# Shaping an antibody Fv against a GatB/YqeY domain

The target is a GatB/YqeY domain-containing protein from Bacillota, and the sequence used here may be just one domain of it.

Target: LTVLAREVKQHKDHLLECKKAGREDLVNKLQSEIQILSAYLPEQLTEEELVDIIKQVISEVGATSKADMGKVMTAVMPKVKGKTDGPLVNKLVIQLLA

Starting Fv: VH: QVQLQESGAEVMKPGASVKISCKATGYTSTYDYMEWMKQRPGGGLEYIGEINLKKGGTYYNEKFKGKATFTADTSSNTAYMQLSSLTSEDSAVYYCARRTDDLQYWGQGTTLTVSS VL: DIELTQSPATLSVTPGDSVSLSCRASQSIFDILHWYQQKSHEPPRLLIKYADERESGIPSRFSGSGSGTDFTLSINSVETEDFGMYFCGQFFQEPPTFGGGTKLEIK

In silico complex, binder last:
Amino acid sequence: LTVLAREVKQHKDHLLECKKAGREDLVNKLQSEIQILSAYLPEQLTEEELVDIIKQVISEVGATSKADMGKVMTAVMPKVKGKTDGPLVNKLVIQLLA
Amino acid sequence: QVQLQESGAEVMKPGASVKISCKATGYTSTYDYMEWMKQRPGGGLEYIGEINLKKGGTYYNEKFKGKATFTADTSSNTAYMQLSSLTSEDSAVYYCARRTDDLQYWGQGTTLTVSS
Amino acid sequence: DIELTQSPATLSVTPGDSVSLSCRASQSIFDILHWYQQKSHEPPRLLIKYADERESGIPSRFSGSGSGTDFTLSINSVETEDFGMYFCGQFFQEPPTFGGGTKLEIK
């Protein structure tokens, strides 16, 4: 599962590079591959669902500022692993503790 | 697209204060913070802190509290870092950078030399 | 603070060699680990974000892997433009911290 999620992420990164380079042949191929690979992942959390989980964790650990970011990240990551993107979690925690 | 232009190199005496500027140009859509880093001779990087260019809120690494002070001029999209009570330990290259989730954009660096 | 320990301190290679650079965190930071390249007289440049996401414009010979406490930057077939310093940095916990760096130099 972790290997598959990384493969999808790497394909998405490559897709962005190909779009910037104007390689429409590669863009189309990568989009198709991403669609196929994503079907094997567990259902992903929407951003709205993820925000709700993060807010609940922030409340549970008593976090009040960016100084508490480590507590929040440590508590939330196990709950959402495989269902979302670690970078997105990190970004949302930063925004919600700002 | 985004460019960060820092002020020029400074040579200062111990005990003085210096103010380094960082002007942002180009569009930055989602994150209003300017980050500051110190790099000593020998290559080590240290995070100093950040300032929200829109709201003015600051965060300082505890190591630099009392040493660094951030201000900003939102009309010119310029951040400032003042370093006070300079010692030879403050001799370094200072970078401004913009962070969303990583340090994607960096200024060219400001070399500060503190000597007698 | 989270300590990042990079190894080796210096890596001497011939162009065309493939290399791996190590970064170890003092506690789990999941995948919130970034890699930077710095050439002489230049600011650092973001290479890899979140352990394995290549930044736009970075050649595909650069790749990252790892999670938790152990991270690796790999360069497949080093080119002459790749020589310089490489740093890892974490933004999992305030304050952000950086490793001491690995110097990649020509053998």

The target's site is mostly helical. It includes a hydrophobic patch (M69, M73, M77), a stretch from D85 to I94, and the basic residues R6, K9 and K66. Antibody positions are labelled VH or VL and numbered sequentially along each chain; unlabelled residues belong to the target.

All structures and effects described here are model predictions, untested by experiment. Each design is built on, and compared with, the best so far, called the working design.

## The VL loops and the helical face

Design 1 swaps VL D to N at position 31 and VL E to D at position 94. VL D31 grazes K9, G86 and P87, while VL E94 rests against K66. Predicted binding is sharply reduced, and the Fv cannot be placed reliably. Removing a charge near one lysine or shortening the reach toward another could be responsible.

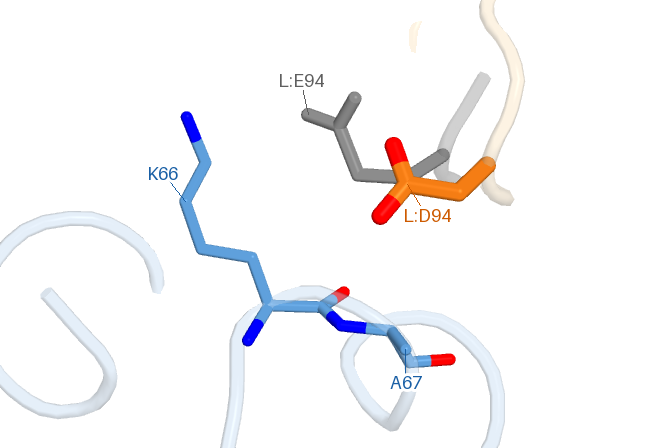
VL E to D at position 94, overlaid on the earlier pose near K66 and A67, with the old side chain gray, the new one orange and target residues blue. In every panel, a dashed line is a polar contact in that particular model; the description keeps to bonds found in a majority of the models.

Design 2 changes VL Y to H at position 50 and VL F to Y at position 92. VL Y50 lies against P87 and hydrogen-bonds to N90; VL F92 contacts M73. The design ranks far worse, with an uncertain pose. Histidine may fall short of N90, or the added hydroxyl may suit the methionine patch poorly.

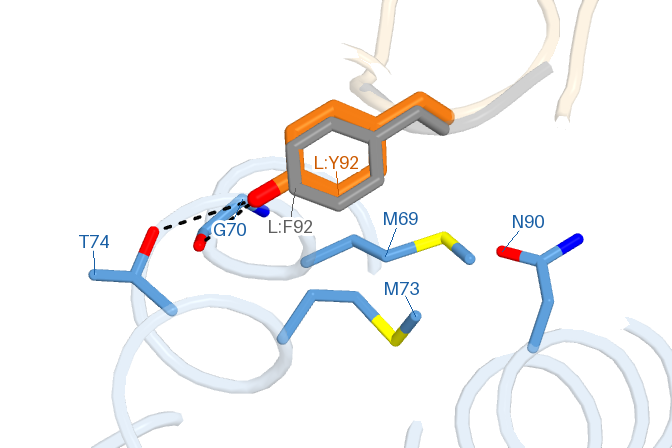
VL F to Y at position 92, beside M69, G70, M73, T74 and N90.

Design 3 makes VL F to G at position 30 and VL E to T at position 55. VL F30 covers M77 and P78, whereas VL E55 has no persistent contact. The pair is predicted to diminish binding greatly, and no dependable pose emerges. Losing a whole ring from a hydrophobic surface is the likelier cause.

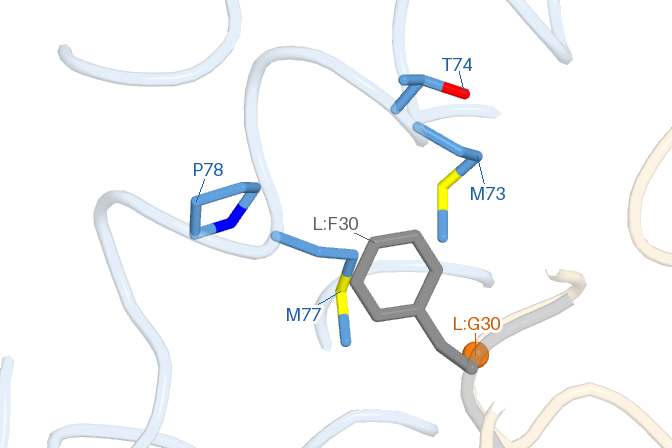
VL F to G at position 30, overlaid on the earlier pose near M73, T74, M77 and P78.

## The lysines and the methionine patch

Design 4 combines VH R to K at position 99 with VL D to M at position 31. VH R99 sits near the like-charged K66, and VL D31 is at the edge of K9, G86 and P87. The design ranks worse, with its placement unresolved. Lysine retains any repulsion from K66, while methionine gives up a potentially useful charge near K9.

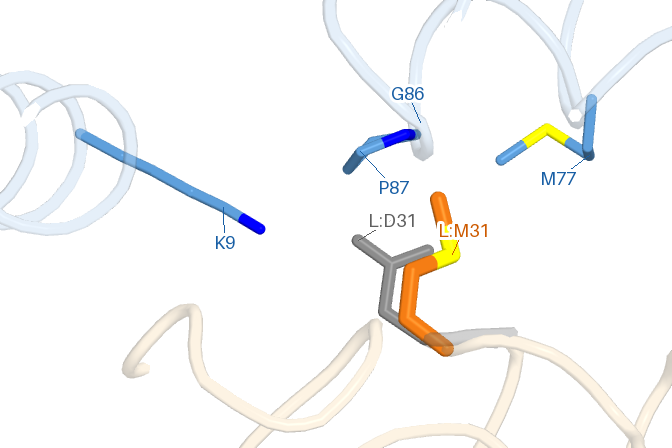
VL D to M at position 31, overlaid on the earlier pose near K9, M77, G86 and P87.

In design 5, VL S to R at position 56 accompanies VL F to D at position 92. The serine makes no lasting contact, and the phenylalanine meets M73. The result is computed to be strongly unfavorable, without a trustworthy pose. Burying a carboxylate against methionine would cost it its water and offer no charged partner, a plausible explanation.

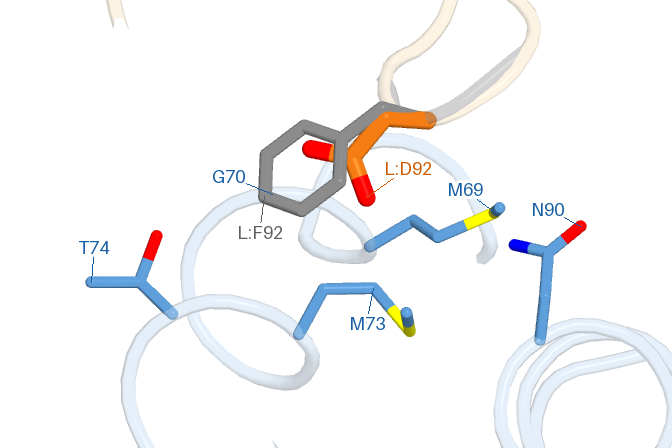
VL F to D at position 92, overlaid on the earlier pose near M69, G70, M73, T74 and N90.

Design 6 swaps VH D to Y at position 101 and VL D to Y at position 31. VH D101 forms a salt bridge with K91, and VL D31 lies just within reach of K9. Predicted binding is reduced and the pose is doubtful. Both sites trade a small acid for a bulky ring, so crowding or lost attraction could contribute.

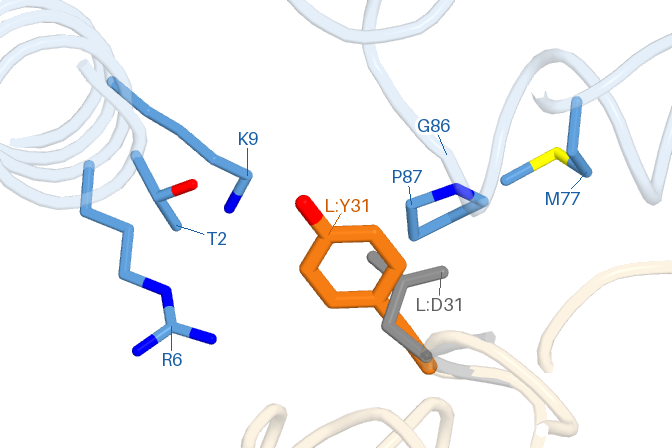
VL D to Y at position 31, with R6, K9, M77, G86 and P87 around it.

Design 7 pairs VH R to S at position 99, the arginine near K66, with VL F to V at position 30, the ring on M77 and P78. The modelled interface deteriorates badly, leaving no clear placement. Any relief of repulsion is evidently insufficient, and valine may be too short to cover M77.

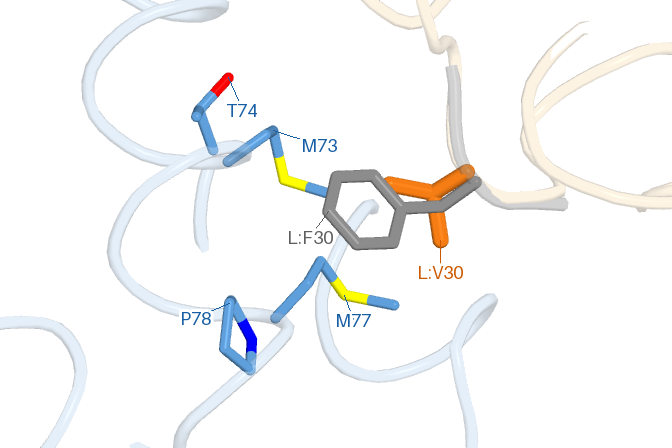
VL F to V at position 30, overlaid on the earlier pose near M73, T74, M77 and P78.

Design 8 changes VL F to L at position 30 and VL F to H at position 92, replacing the rings that contact M77, P78 and M73. It ranks much worse, again with an unreliable pose. Leucine is hydrophobic but not flat, and histidine is flat but polar, which suggests that this patch prefers broad, nonpolar rings.

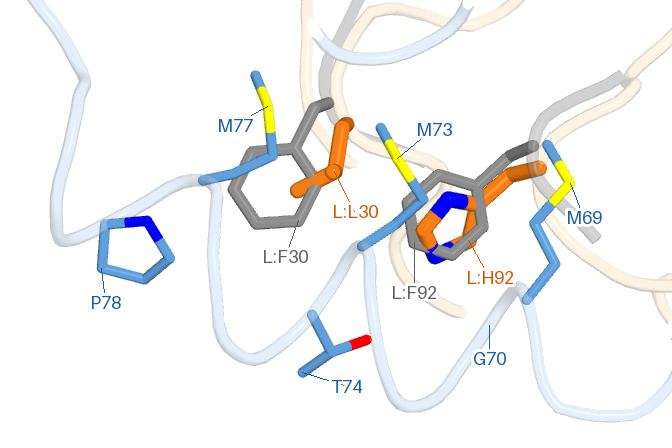
VL F to L at position 30 and F to H at position 92, overlaid on the earlier pose near M73, M77 and P78.

## Around P87 and N90

Design 9 makes VH Y to G at position 31 and VL Y to R at position 50. The VH tyrosine touches I94, and the VL tyrosine engages P87 and N90. Predicted binding drops steeply, and the pose is undetermined. Either lost ring could matter, as could a new positive charge near K9 and K91.

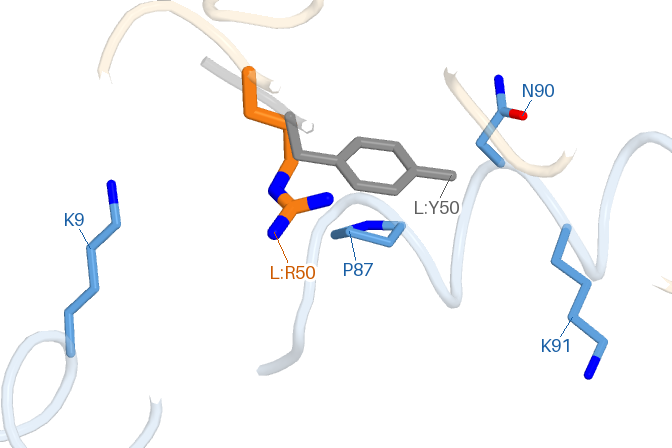
VL Y to R at position 50, near K9, P87, N90 and K91.

Design 10 swaps VL D to P at position 31, which skims K9, G86 and P87, and VL R to K at position 54, which has no regular contact. This is computed to be unfavorable, with no settled pose. Proline constrains the loop, but the feature shared by all these VL 31 swaps is the missing negative charge.

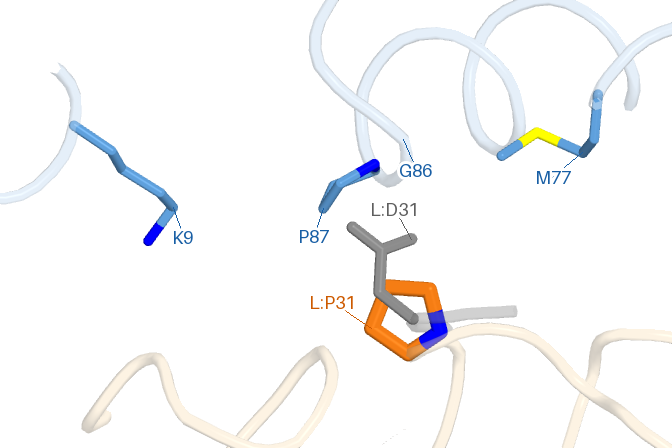
VL D to P at position 31, beside K9, M77, G86 and P87.

Design 11 brings together VH D to P at position 101 and VL E to K at position 53. VH D101 pairs with K91; VL E53 pairs with K9 but also lies near the acidic D85. Predicted binding is essentially unchanged, and the starting Fv remains the working design.

The proline contacts K91 and I94, and the lysine touches P87 and the like-charged K9. Elsewhere, VH Y33 reaches A98 and VH E35 pairs with K66, while VL Q93 loses G70. These gains may offset the two lost salt bridges.

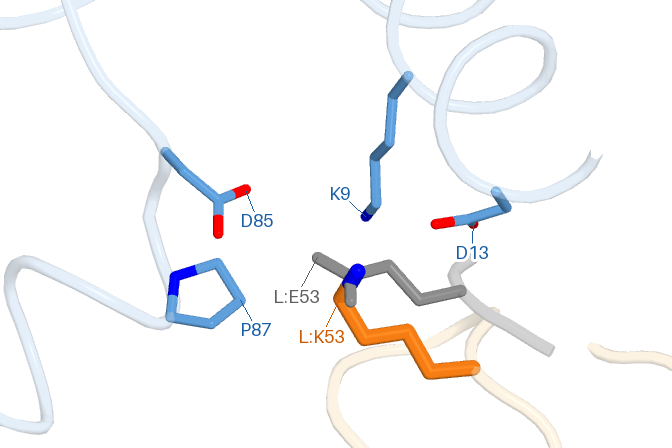
VL E to K at position 53, among K9, D13, D85 and P87.

Design 12 changes VL E to R at position 53, the acid between K9 and D85, and VL F to G at position 91, a ring that only brushes M69 and N90. The modelled interface improves, and this becomes the working design.

VL R53 forms a salt bridge with D85 and lies against P87, although K9 is still close. The VL G91 backbone hydrogen-bonds to N90. In addition, VL D52 pairs with R6 and VH Y33 contacts A98. Arginine may bridge to D85 more readily than lysine, and removing the ring may let the loop approach N90; their shares cannot be separated.

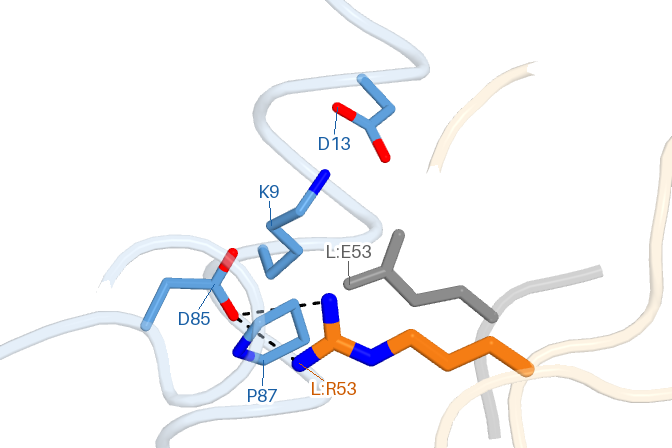
VL E to R at position 53, among K9, D13, D85 and P87.

Design 13 swaps VL D to N at position 31, now in light contact with P87, and VL G to P at position 91, whose backbone bonds to N90. It is predicted to diminish binding severely, and the pose becomes uncertain. Proline could distort that backbone, and the VL 31 charge is missing once more.

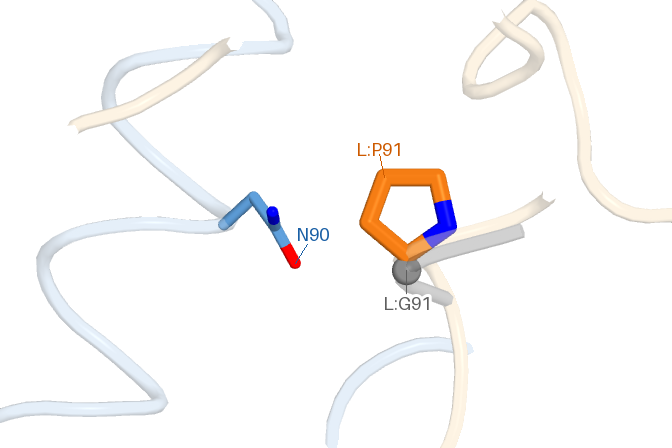
VL G to P at position 91, next to N90.

## The K66 loop and its neighboring helix

Design 14 combines VH Y to I at position 59 with VL E to V at position 94. VH Y59 contacts A67, and VL E94 now has a salt bridge with K66. The design ranks worse. The Fv adopts a different pose, with VH I59 against K91 and Q95 and VL V94 against M69, N90 and I94. These shorter, branched side chains may hold the K66 loop less well.

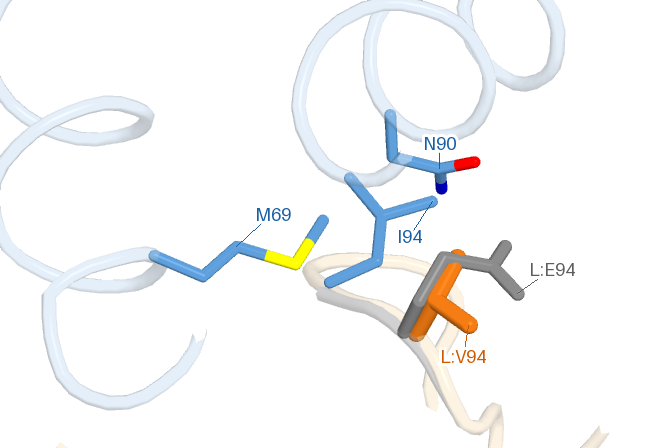
VL E to V at position 94, with the old binder overlaid on the new pose near M69, N90 and I94.

Design 15 makes VH Y to D at position 59 and VL F to T at position 30, replacing the rings against A67 and M77 respectively. Predicted binding is greatly reduced, with no convincing placement. Small polar residues probably leave both nonpolar surfaces poorly covered.

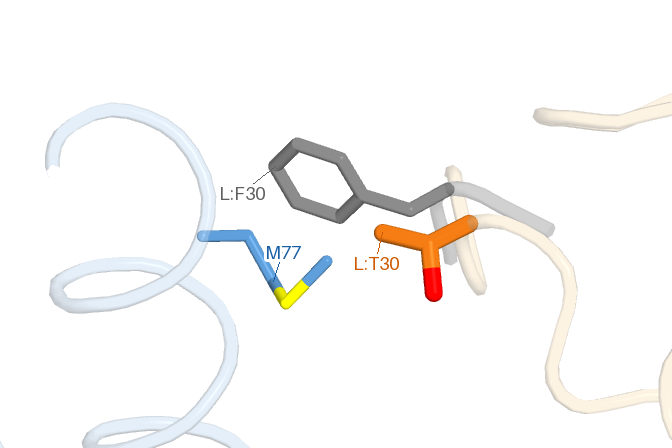
VL F to T at position 30, near M77.

Design 16 swaps VL F to Y at position 30, the M77 contact, and VL E to L at position 94, the salt-bridge partner of K66. It is predicted to boost binding substantially, and both swaps enter the working design.

VL Y30 still covers M77, and VL L94 rests against K66 with no salt bridge. The contacts alone do not explain so large a gain. Tyrosine preserves the ring, and leucine, reaching farther than aspartate or valine, may suit the hydrocarbon stem of K66.

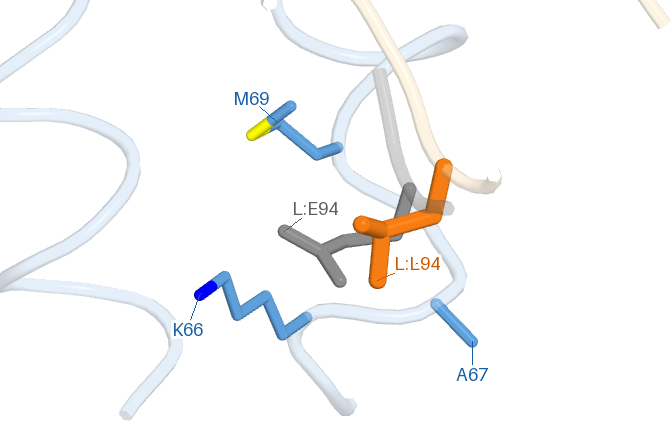
VL E to L at position 94, beside K66, A67 and M69.

Design 17 changes VL Q to D at position 93 and VL P to Y at position 96. The glutamine glances off M69 and G70, and the proline has no consistent contact. Predicted binding is improved, and both swaps are kept.

VL D93 sits against G70 and hydrogen-bonds to its backbone. VL Y96 hydrogen-bonds to K66 and contacts M69, which VL L94 now reaches too. Aspartate is well suited to accepting a backbone hydrogen bond at the start of a helix, and tyrosine offers both a polar tip and a nonpolar face, so either may contribute.

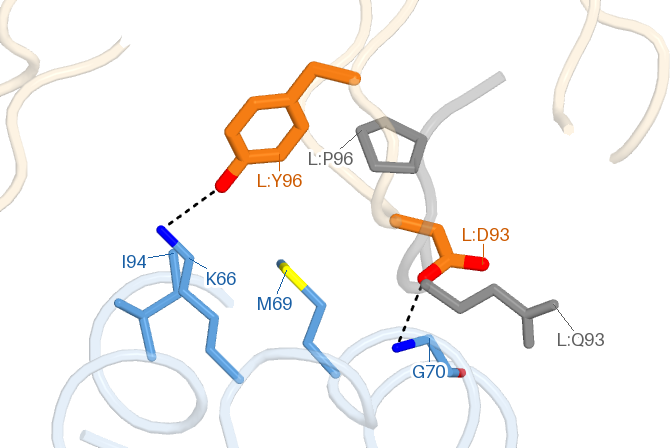
VL Q to D at position 93 and P to Y at position 96, with K66, M69, G70 and I94.

## What the target asks of a binder

Design 17 is the best overall, ranking far better than the start with a confidently predicted interface. It carries VL Y30, R53, G91, D93, L94 and Y96, with VH unaltered.

Final Fv: VH: QVQLQESGAEVMKPGASVKISCKATGYTSTYDYMEWMKQRPGGGLEYIGEINLKKGGTYYNEKFKGKATFTADTSSNTAYMQLSSLTSEDSAVYYCARRTDDLQYWGQGTTLTVSS VL: DIELTQSPATLSVTPGDSVSLSCRASQSIYDILHWYQQKSHEPPRLLIKYADRRESGIPSRFSGSGSGTDFTLSINSVETEDFGMYFCGQGFDLPYTFGGGTKLEIK

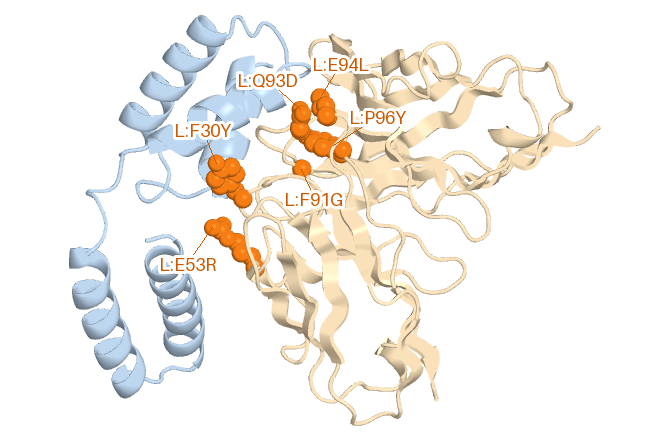
The final complex, with the target pale blue, the binder pale orange and side chains that differ from the start as orange spheres.

Because swaps come in pairs, preferences at single positions are inferences. The predictions favor aromatic cover for the nonpolar surfaces: tyrosine or phenylalanine at VL 30 for M77, phenylalanine at VL 92 for M73, and tyrosines at VL 50, VH 31 and VH 59 for P87, I94 and A67.

Around K66 and M69 they favor leucine at VL 94 and tyrosine at VL 96, with VH E50 supplying the salt bridge. Acids at VL 31 and 52 meet K9, the latter also R6, and arginine at VL 53 meets D85. VH D101 pairs with K91, though that bridge appears replaceable. Glycine at VL 91 and aspartate at VL 93 suit hydrogen bonds to N90 and the G70 backbone.

The predictions argue against shrinking the contacting rings, adding polarity at VL 92, removing the VL 31 acid, shortening VL 94 or putting proline at VL 91.